The target was the anti-sigma factor antagonist from a Solirubrobacterales bacterium, or possibly one domain of it.

Target sequence: MQCAATPLRIETVERGGSLVLVVEGELDIATSPALDEALVRARATNAPRIVVQLDGVSFIDSTGLHVLIKHTGATVGHARIHLTKGSPQTQRLFELSGAFDYLPFVVD

Starting nanobody, numbered sequentially rather than by an antibody scheme: QVQLQESGGGLVQPGGSLRLSCAASGTTISSKGLGWYRQAPGKERELVASIFSSDFQNYAESVEGRFTISRDNVKNTLYLQMNSLKPEDTAMYYCRDFFEPSWGQGTQVTVSS

Predicted starting complex, target first:
Amino acid sequence: MQCAATPLRIETVERGGSLVLVVEGELDIATSPALDEALVRARATNAPRIVVQLDGVSFIDSTGLHVLIKHTGATVGHARIHLTKGSPQTQRLFELSGAFDYLPFVVD
Amino acid sequence: QVQLQESGGGLVQPGGSLRLSCAASGTTISSKGLGWYRQAPGKERELVASIFSSDFQNYAESVEGRFTISRDNVKNTLYLQMNSLKPEDTAMYYCRDFFEPSWGQGTQVTVSS
């Protein structure tokens, strides 16, 4: 029996001076390395602002959360990388874990 | 004045274990998001483990299953239990409150035969 891997898709687009990573799928131990690599590449650019769009993420676990904290945990000054809040399920993970206040969300 | 002081590092053989401590004074760690970071020679500082007020724990893939972050709210101390140590774990290790802008002195871990 063959099982397809759960895909994670990351599309990088430029929007209004920001580099936007549009993330779709599940973030777990198998897929989170792809996001980590994409963020390493994004940070290596000259883009003054990077946005991780999580609206298409259907599942995230602690390995996915680790990657987000790793790249957004800058504590001095304004964060270069910001996140959208994602689905209600993703927001519940951020709240239940206690990470919500430590993540730099896009402000409207 | 808030201080976080790392200790517990040392020289250990591959496969060995160490327990790092991060003693806090001037603040209470029970309600904080905290992390252990490491910096190997020639590399950037990286987050290896984190814990939040709910005790939800997160780990880098490279240490998952080998390292355990924990906190003792009575002793106001954060710990990192490191098992099955490998040469690539050699680094200066730091603890930090995610909102704190400064770094402590760190504690050196060297894994070598």
């Amino acid at each position: 029996m063959q099982c397809a891997a759960t895909p994670l898709r990351i599309e990088t687009v430029e929007r209004g001076g920001s580099l936007v990573l549009v993330v779709e799928g599940e973030l777990d131990i198998a897929t989170s390395p792809a996001l980590d690599e994409a963020l390493v590449r994004a940070r290596a650019t000259n883009a003054p602002r990077i946005v991780v769009q999580l609206d298409g993420v259907s599942f995230i676990d602690s390995t996915g959360l680790h990657v987000l904290i790793k790249h957004t945990g800058a504590t001095v000054g304004h964060a270069r990388i910001h996140l959208t809040k994602g689905s209600p399920q993703t927001q519940r993970l951020f709240e239940l874990s206690g990470a919500f206040d430590y993540l730099p969300f896009v402000v409207d | 004045q808030v201080q976080l002081q790392e200790s517990g590092g040392g020289l250990v053989q591959p496969g060995g274990s160490l327990r790092l401590s991060c003693a806090a004074s001037g603040t209470t760690i029970s309600s904080k998001g905290l992390g252990w970071y490491r910096q190997a020679p020639g590399k950037e500082r990286e987050l290896v483990a984190s814990i939040f007020s709910s005790d939800f724990q997160n780990y880098a893939e490279s240490v998952e299953g080998r390292f355990t972050i924990s906190r003792d709210n009575v002793k106001n101390t954060l710990y990192l239990q490191m098992n099955s140590l490998k040469p690539e774990d050699t680094a200066m290790y730091y603890c930090r409150d995610f909102f704190e802008p400064s770094w402590g002195q760190g504690t050196q871990v060297t894994v070598s035969s």

All the structures and effects described here were computational predictions for the binding interface, not measurements.

The first step was Tyr59Phe in the binder's CDR2, where the tyrosine had only grazed the target's His66. The variant underperformed the starting design in silico. It could not be placed reliably on the target, and such a light contact did not explain why losing a hydroxyl mattered. The starting design remained the reference.

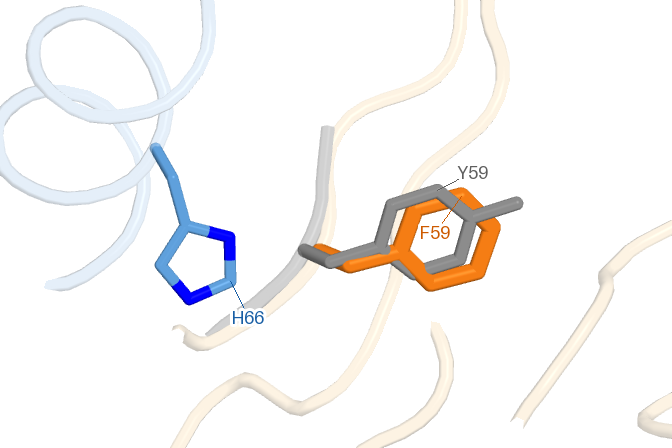
Tyr59Phe beside the target's His66, with the old side chain in gray, the new one in orange and target residues in blue. Only one of the repeated predictions is pictured each time, with dashes for its possible hydrogen bonds; the description keeps to bonds found in a majority of the models.

Next came Phe98Val in CDR3, replacing a ring that had rested against the target's Ile69 and Tyr102. By the model, this variant was less likely to bind than the reference. Its position on the target was uncertain, but valine was probably too short to bridge those two hydrophobic side chains. Phe98 stayed.

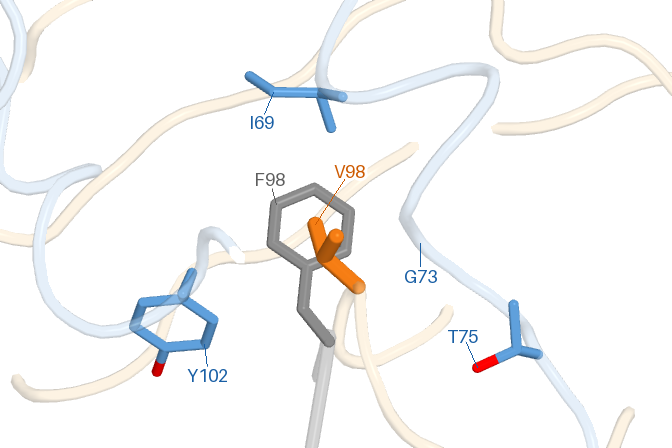
Phe98Val with the target's Ile69, Gly73, Thr75 and Tyr102.

Phe52Ser changed a CDR2 residue that had lain against Ile69, Gly98, Ala99 and Tyr102 of the target. The result was expected to be a much weaker binder and was dropped. No dependable binding geometry emerged. A small polar serine presumably left bare the largely nonpolar patch that the ring had covered.

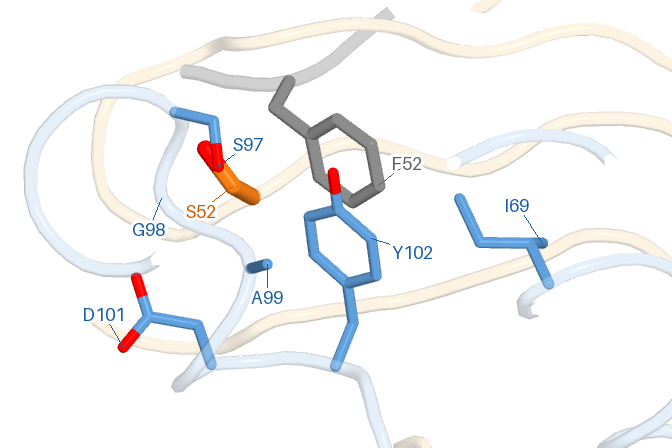
Phe52Ser with the target's Ile69, Ser97, Gly98, Ala99, Asp101 and Tyr102.

In CDR1, Gly33Leu added a side chain to a residue whose backbone had hydrogen-bonded to the target's Tyr102. It underperformed badly in silico, so the glycine was retained. The model found no convincing fit. Glycine allows very close approach, and leucine may have crowded the neighboring residues or disturbed the backbone shape needed for that bond.

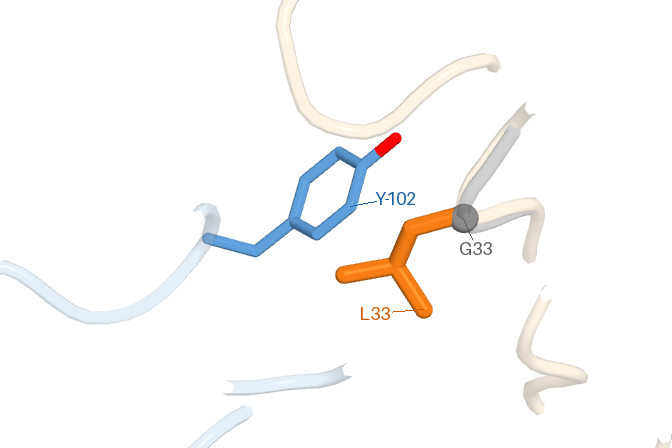
Gly33Leu near the target's Tyr102, with the variant laid onto the earlier design's pose.

The following step was Phe52Met/Arg96Pro. The binder's Phe52 had covered the patch around Ile69 and Tyr102, while its Arg96, in CDR3, had brushed the target's Gly73 and Thr75. The pair was expected to bind more weakly than the reference and was set aside. The predicted arrangement was unreliable. Methionine lacks a flat ring and proline restricts the backbone, so either replacement could have been responsible.

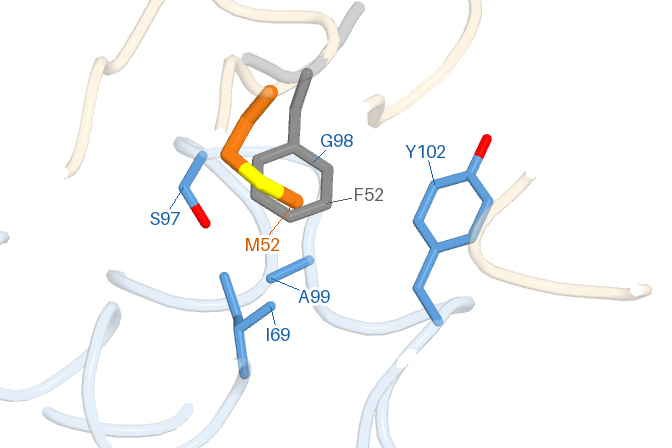
Phe52Met with the target's Ile69, Ser97, Gly98, Ala99 and Tyr102.

Glu100Ser altered a CDR3 residue with no lasting contact with the target. In silico, it performed about as well as the reference, which was left unchanged. Serine made no consistent contact either, suggesting that this side chain and its charge mattered little to the interface.

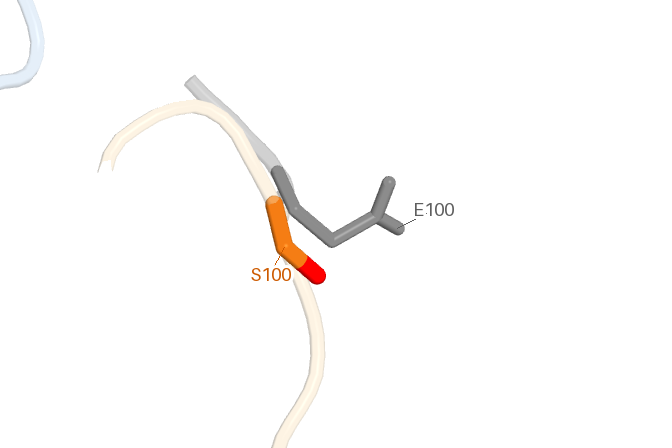
Glu100Ser, with no target residue close enough to be drawn.

Phe52Lys/Phe56Leu replaced two CDR2 rings at once. Phe52 had sat on the Ile69 and Tyr102 patch, and Phe56 had leaned on the target's Ser62, Leu65, Leu93 and Ser97. The model judged the variant far less likely to bind, and both rings were kept. It offered no trustworthy complex. Putting a charge on a nonpolar surface was plausibly costly, and leucine may have covered less than Phe56, but the two effects could not be separated.

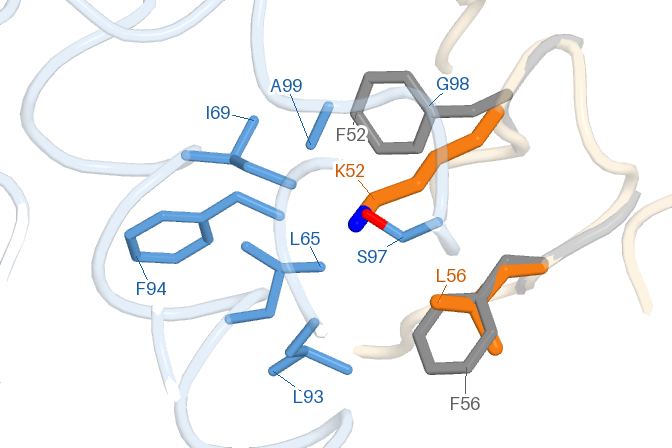
Phe52Lys/Phe56Leu laid onto the earlier design's pose, with the target's Leu65, Ile69, Leu93, Phe94, Ser97, Gly98 and Ala99.

Then came Ser54Ala in CDR2. The serine had hydrogen-bonded to the backbone of the target's Leu96 and Ser97 and had also pressed against Ser97. This replacement outperformed the starting design in silico and became the reference. Alanine made only light contact with the same two residues, so the contacts alone did not account for the gain. Possibly the serine's bonds had not repaid the cost of taking its hydroxyl out of water, and a methyl group sat more comfortably there.

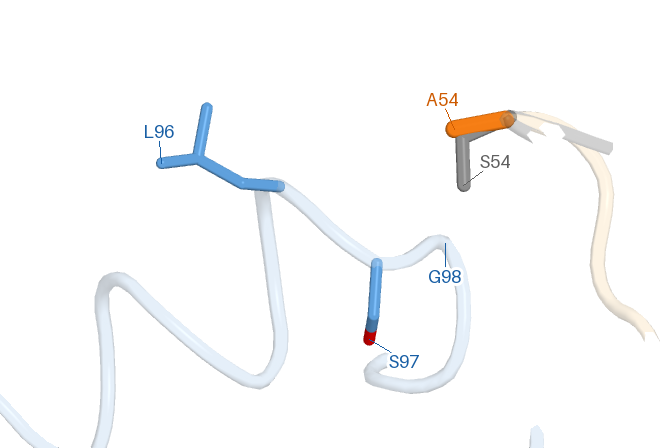
Ser54Ala with the target's Leu96, Ser97 and Gly98.

On that background, Phe52Thr/Ala54Asn changed both the ring over the target's Ile69 and Tyr102 and the alanine skimming its Leu96 and Ser97. A much weaker binder was expected, and the pair was discarded. The variant had no well-defined placement. Threonine probably covered too little surface, and asparagine may have been too large, although this step could not apportion the loss.

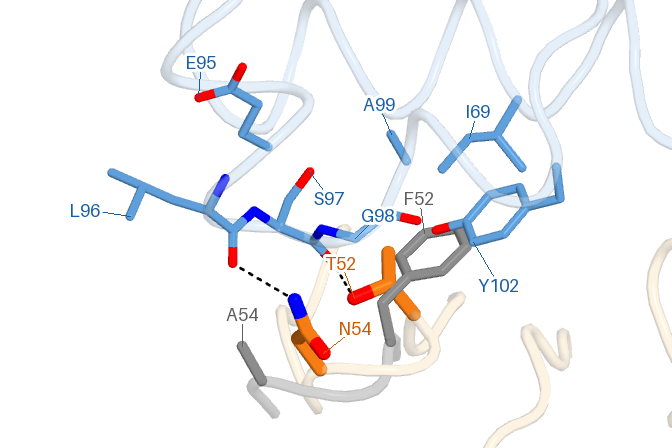
Phe52Thr/Ala54Asn with the target's Ile69, Glu95, Leu96, Ser97, Gly98, Ala99 and Tyr102.

Ala54Asn was then tried alone, at the same light contact with the target's Leu96 and Ser97. It was far less likely to bind than the reference, by the model, so Ala54 stayed. Again the complex was poorly defined. Asparagine was thus enough for a large loss, and the previous step said little about threonine. With alanine ahead of serine and asparagine far behind, position 54 seemed to suit something small and nonpolar.

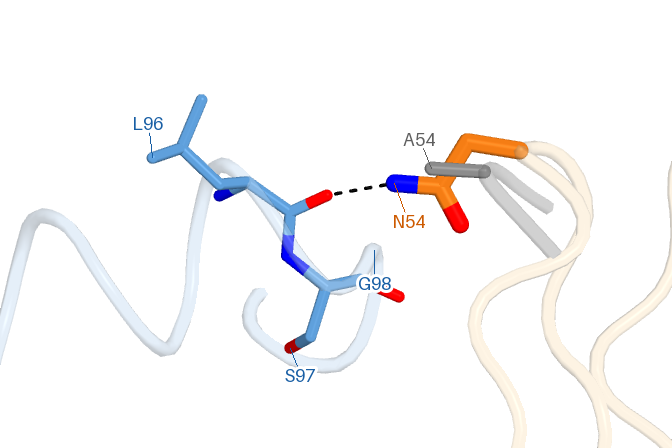
Ala54Asn with the target's Leu96, Ser97 and Gly98.

Arg96Leu revisited the binder's CDR3 arginine, which had no persistent target contact in the current reference. The variant underperformed in silico and was not kept. It adopted a different pose, in which the new leucine just reached the target's own Leu96. The arginine may have helped indirectly by supporting the shape of CDR3, an idea compatible with the earlier proline variant but not established by the contacts.

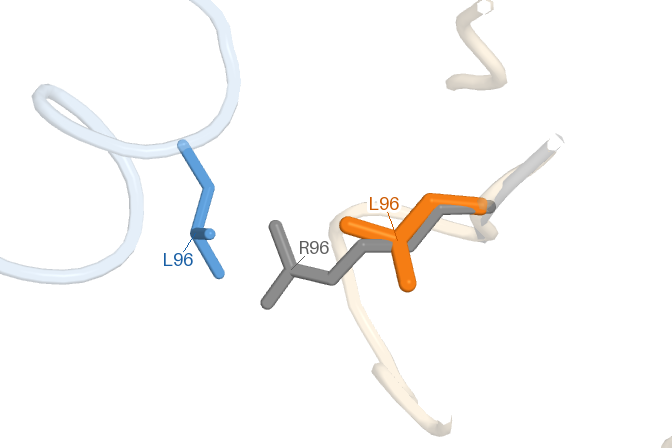
Arg96Leu near the target's Leu96, with the old binder laid onto the new pose.

Further along CDR3, Phe99Arg replaced a ring that had rested on the target's Tyr102. This design was expected to be a much stronger binder and took over as the reference, now carrying Ala54 and Arg99. The arginine kept the contact with Tyr102 and added a hydrogen bond to the backbone of the target's Asp101. Its long side chain could apparently lie against the aromatic ring while its tip reached a polar partner, something phenylalanine could not do.

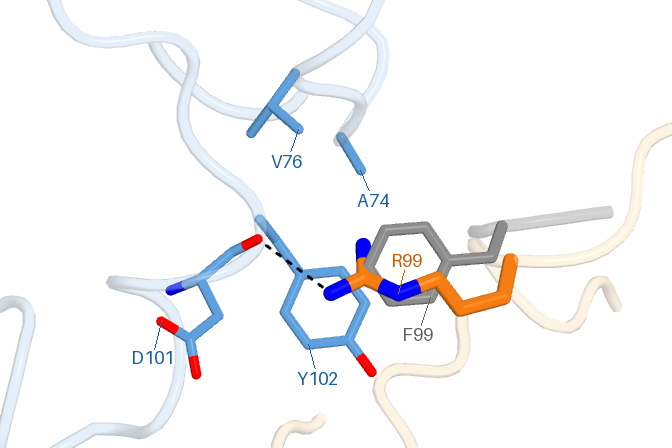
Phe99Arg with the target's Ala74, Val76, Asp101 and Tyr102.

The next step was Lys32Tyr/Ser50Leu. Lys32 in CDR1 had made glancing contact with the target's Tyr102, and Ser50 in CDR2 had no regular partner. The pair heavily underperformed the reference in silico and was rejected.

The pose shifted, with the new Tyr32 against the target's Gly98 and Leu50 against its His66. The binder's Phe52 reached Leu65, and its Asn58 traded contact with Leu65 for hydrogen bonds to Thr63 and His66. Meanwhile, framework Ala60 lost both its backbone hydrogen bond and its packing with His66. The added bulk may have pushed the binder out of a better fit, though neither replacement was tested alone.

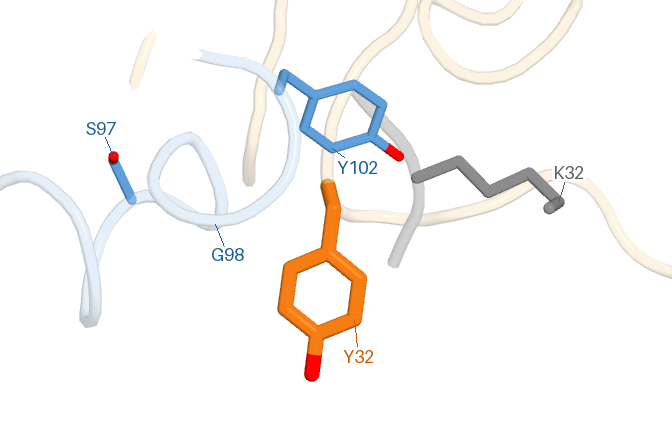
Lys32Tyr with the target's Ser97, Gly98 and Tyr102, the old binder laid onto the new pose.

Gln57Tyr changed a CDR2 residue that had only skimmed the target's Ser62. By the model, binding became far less likely, so Gln57 remained. Tyrosine made the same faint contact, and the differences appeared elsewhere. The binder's Ser50 gained a hydrogen bond to His66, and its Asn58 bonded to Thr63 and the Ser62 backbone while leaving Leu65. Framework Leu47 lost its backbone bond to His66, and Phe52 came away from the target's Gly98. These mixed changes did not clearly explain so large a drop, but they showed that new hydrogen bonds were no guarantee of improvement.

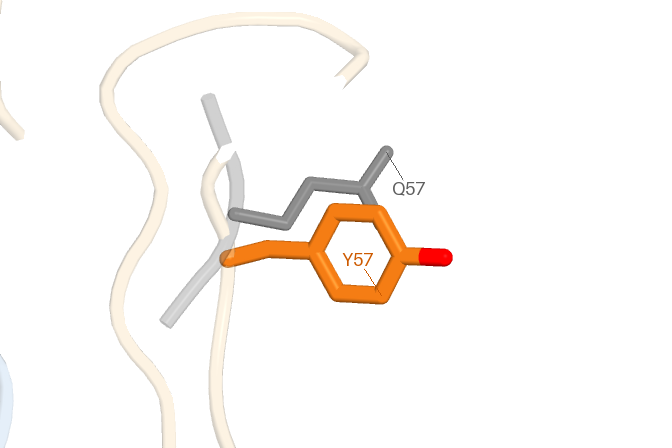
Gln57Tyr, with no target residue near enough to be shown.

Phe52Met/Gln57Leu followed, replacing the ring on the target's Ile69, Gly98, Ala99 and Tyr102 along with the glutamine beside its Ser62. The variant was expected to be a far weaker binder and was not carried forward. Methionine held all of those contacts except Gly98, and leucine still just brushed Ser62. In the framework, Leu47 lost the target's Lys70, Ala60 lost its backbone bond to His66, and Glu64 lost Ile29. The binder seemed to sit less snugly, and either replacement could have caused that.

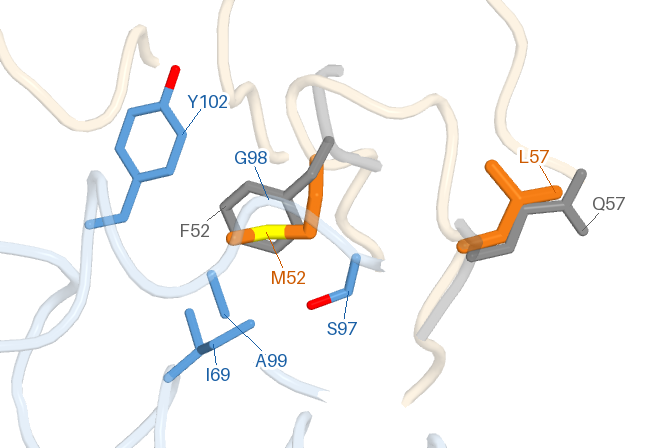
Phe52Met/Gln57Leu with the target's Ile69, Ser97, Gly98, Ala99 and Tyr102.

Ser53Arg/Asn58Gly made two changes in CDR2. Ser53 had lightly touched the target's Ser97 and Gly98, while Asn58 had lain against its Ser62, Leu65 and His66. The pair outperformed the reference in silico and replaced it.

Arg53 hydrogen-bonded to the backbone of the target's Glu95, lay against Ser97 and formed a backbone-to-backbone bond with it. Gly58 bonded to His66 through its own backbone. The binder's Ser50 also gained a bond to His66, and Phe52 exchanged the target's Gly98 for Leu65 and Ser97, while Leu47 lost Ile69 and its backbone bond to His66. Arginine's reach may have secured the end of the target helix, and glycine may have let CDR2 settle closer, but neither could be credited alone.

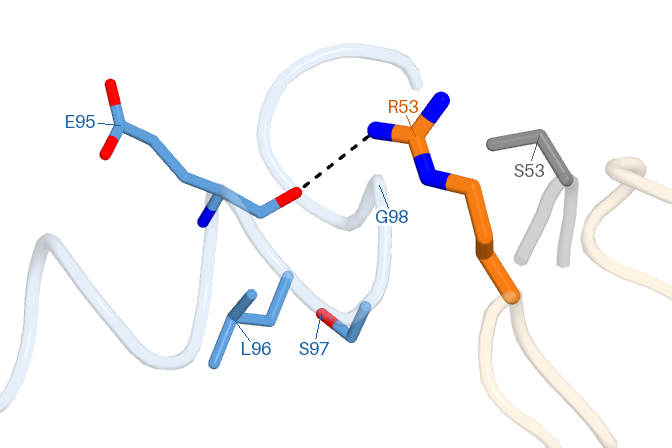
Ser53Arg with the target's Glu95, Leu96, Ser97 and Gly98.

The best design overall therefore carried Ser53Arg/Ser54Ala/Asn58Gly/Phe99Arg. It was expected to be a much stronger binder than the starting nanobody, and its interface was predicted with confidence.

Final sequence: QVQLQESGGGLVQPGGSLRLSCAASGTTISSKGLGWYRQAPGKERELVASIFRADFQGYAESVEGRFTISRDNVKNTLYLQMNSLKPEDTAMYYCRDFREPSWGQGTQVTVSS

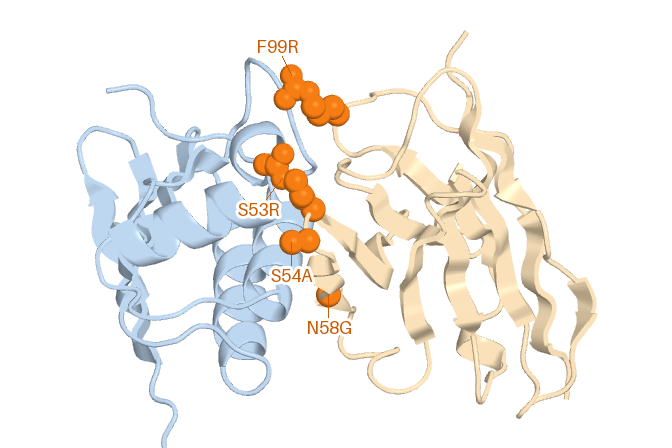
The whole final complex, with the target in pale blue, the binder in pale orange and the side chains that differ from the start as orange spheres.

For this mostly helical site, the predictions favored an aromatic core with polar contacts around it. The binder's Phe52 and Phe98 covered the target's Ile69 and Tyr102, and Phe56 lay against Leu93 and Leu96, although it was never replaced alone. Arginine suited binder position 99, where it combined packing with a bond to the target backbone, and Arg53 played a similar part alongside Gly58. Small residues were favored at close approaches, namely glycine at 33 and alanine at 54. In the best design, the target's His66 was held by the Ser50 side chain and the backbones of Gly58 and Ala60, with framework Leu47 and Glu64 adding contact nearby.

The predictions argued against giving up the rings at binder positions 52 and 98, enlarging 33 or 54, or adding bulk at 32 and 50 together. They also favored keeping Gln57, Tyr59 and Arg96, despite how little those side chains touched the target. Only position 100 appeared indifferent to the replacement tried there.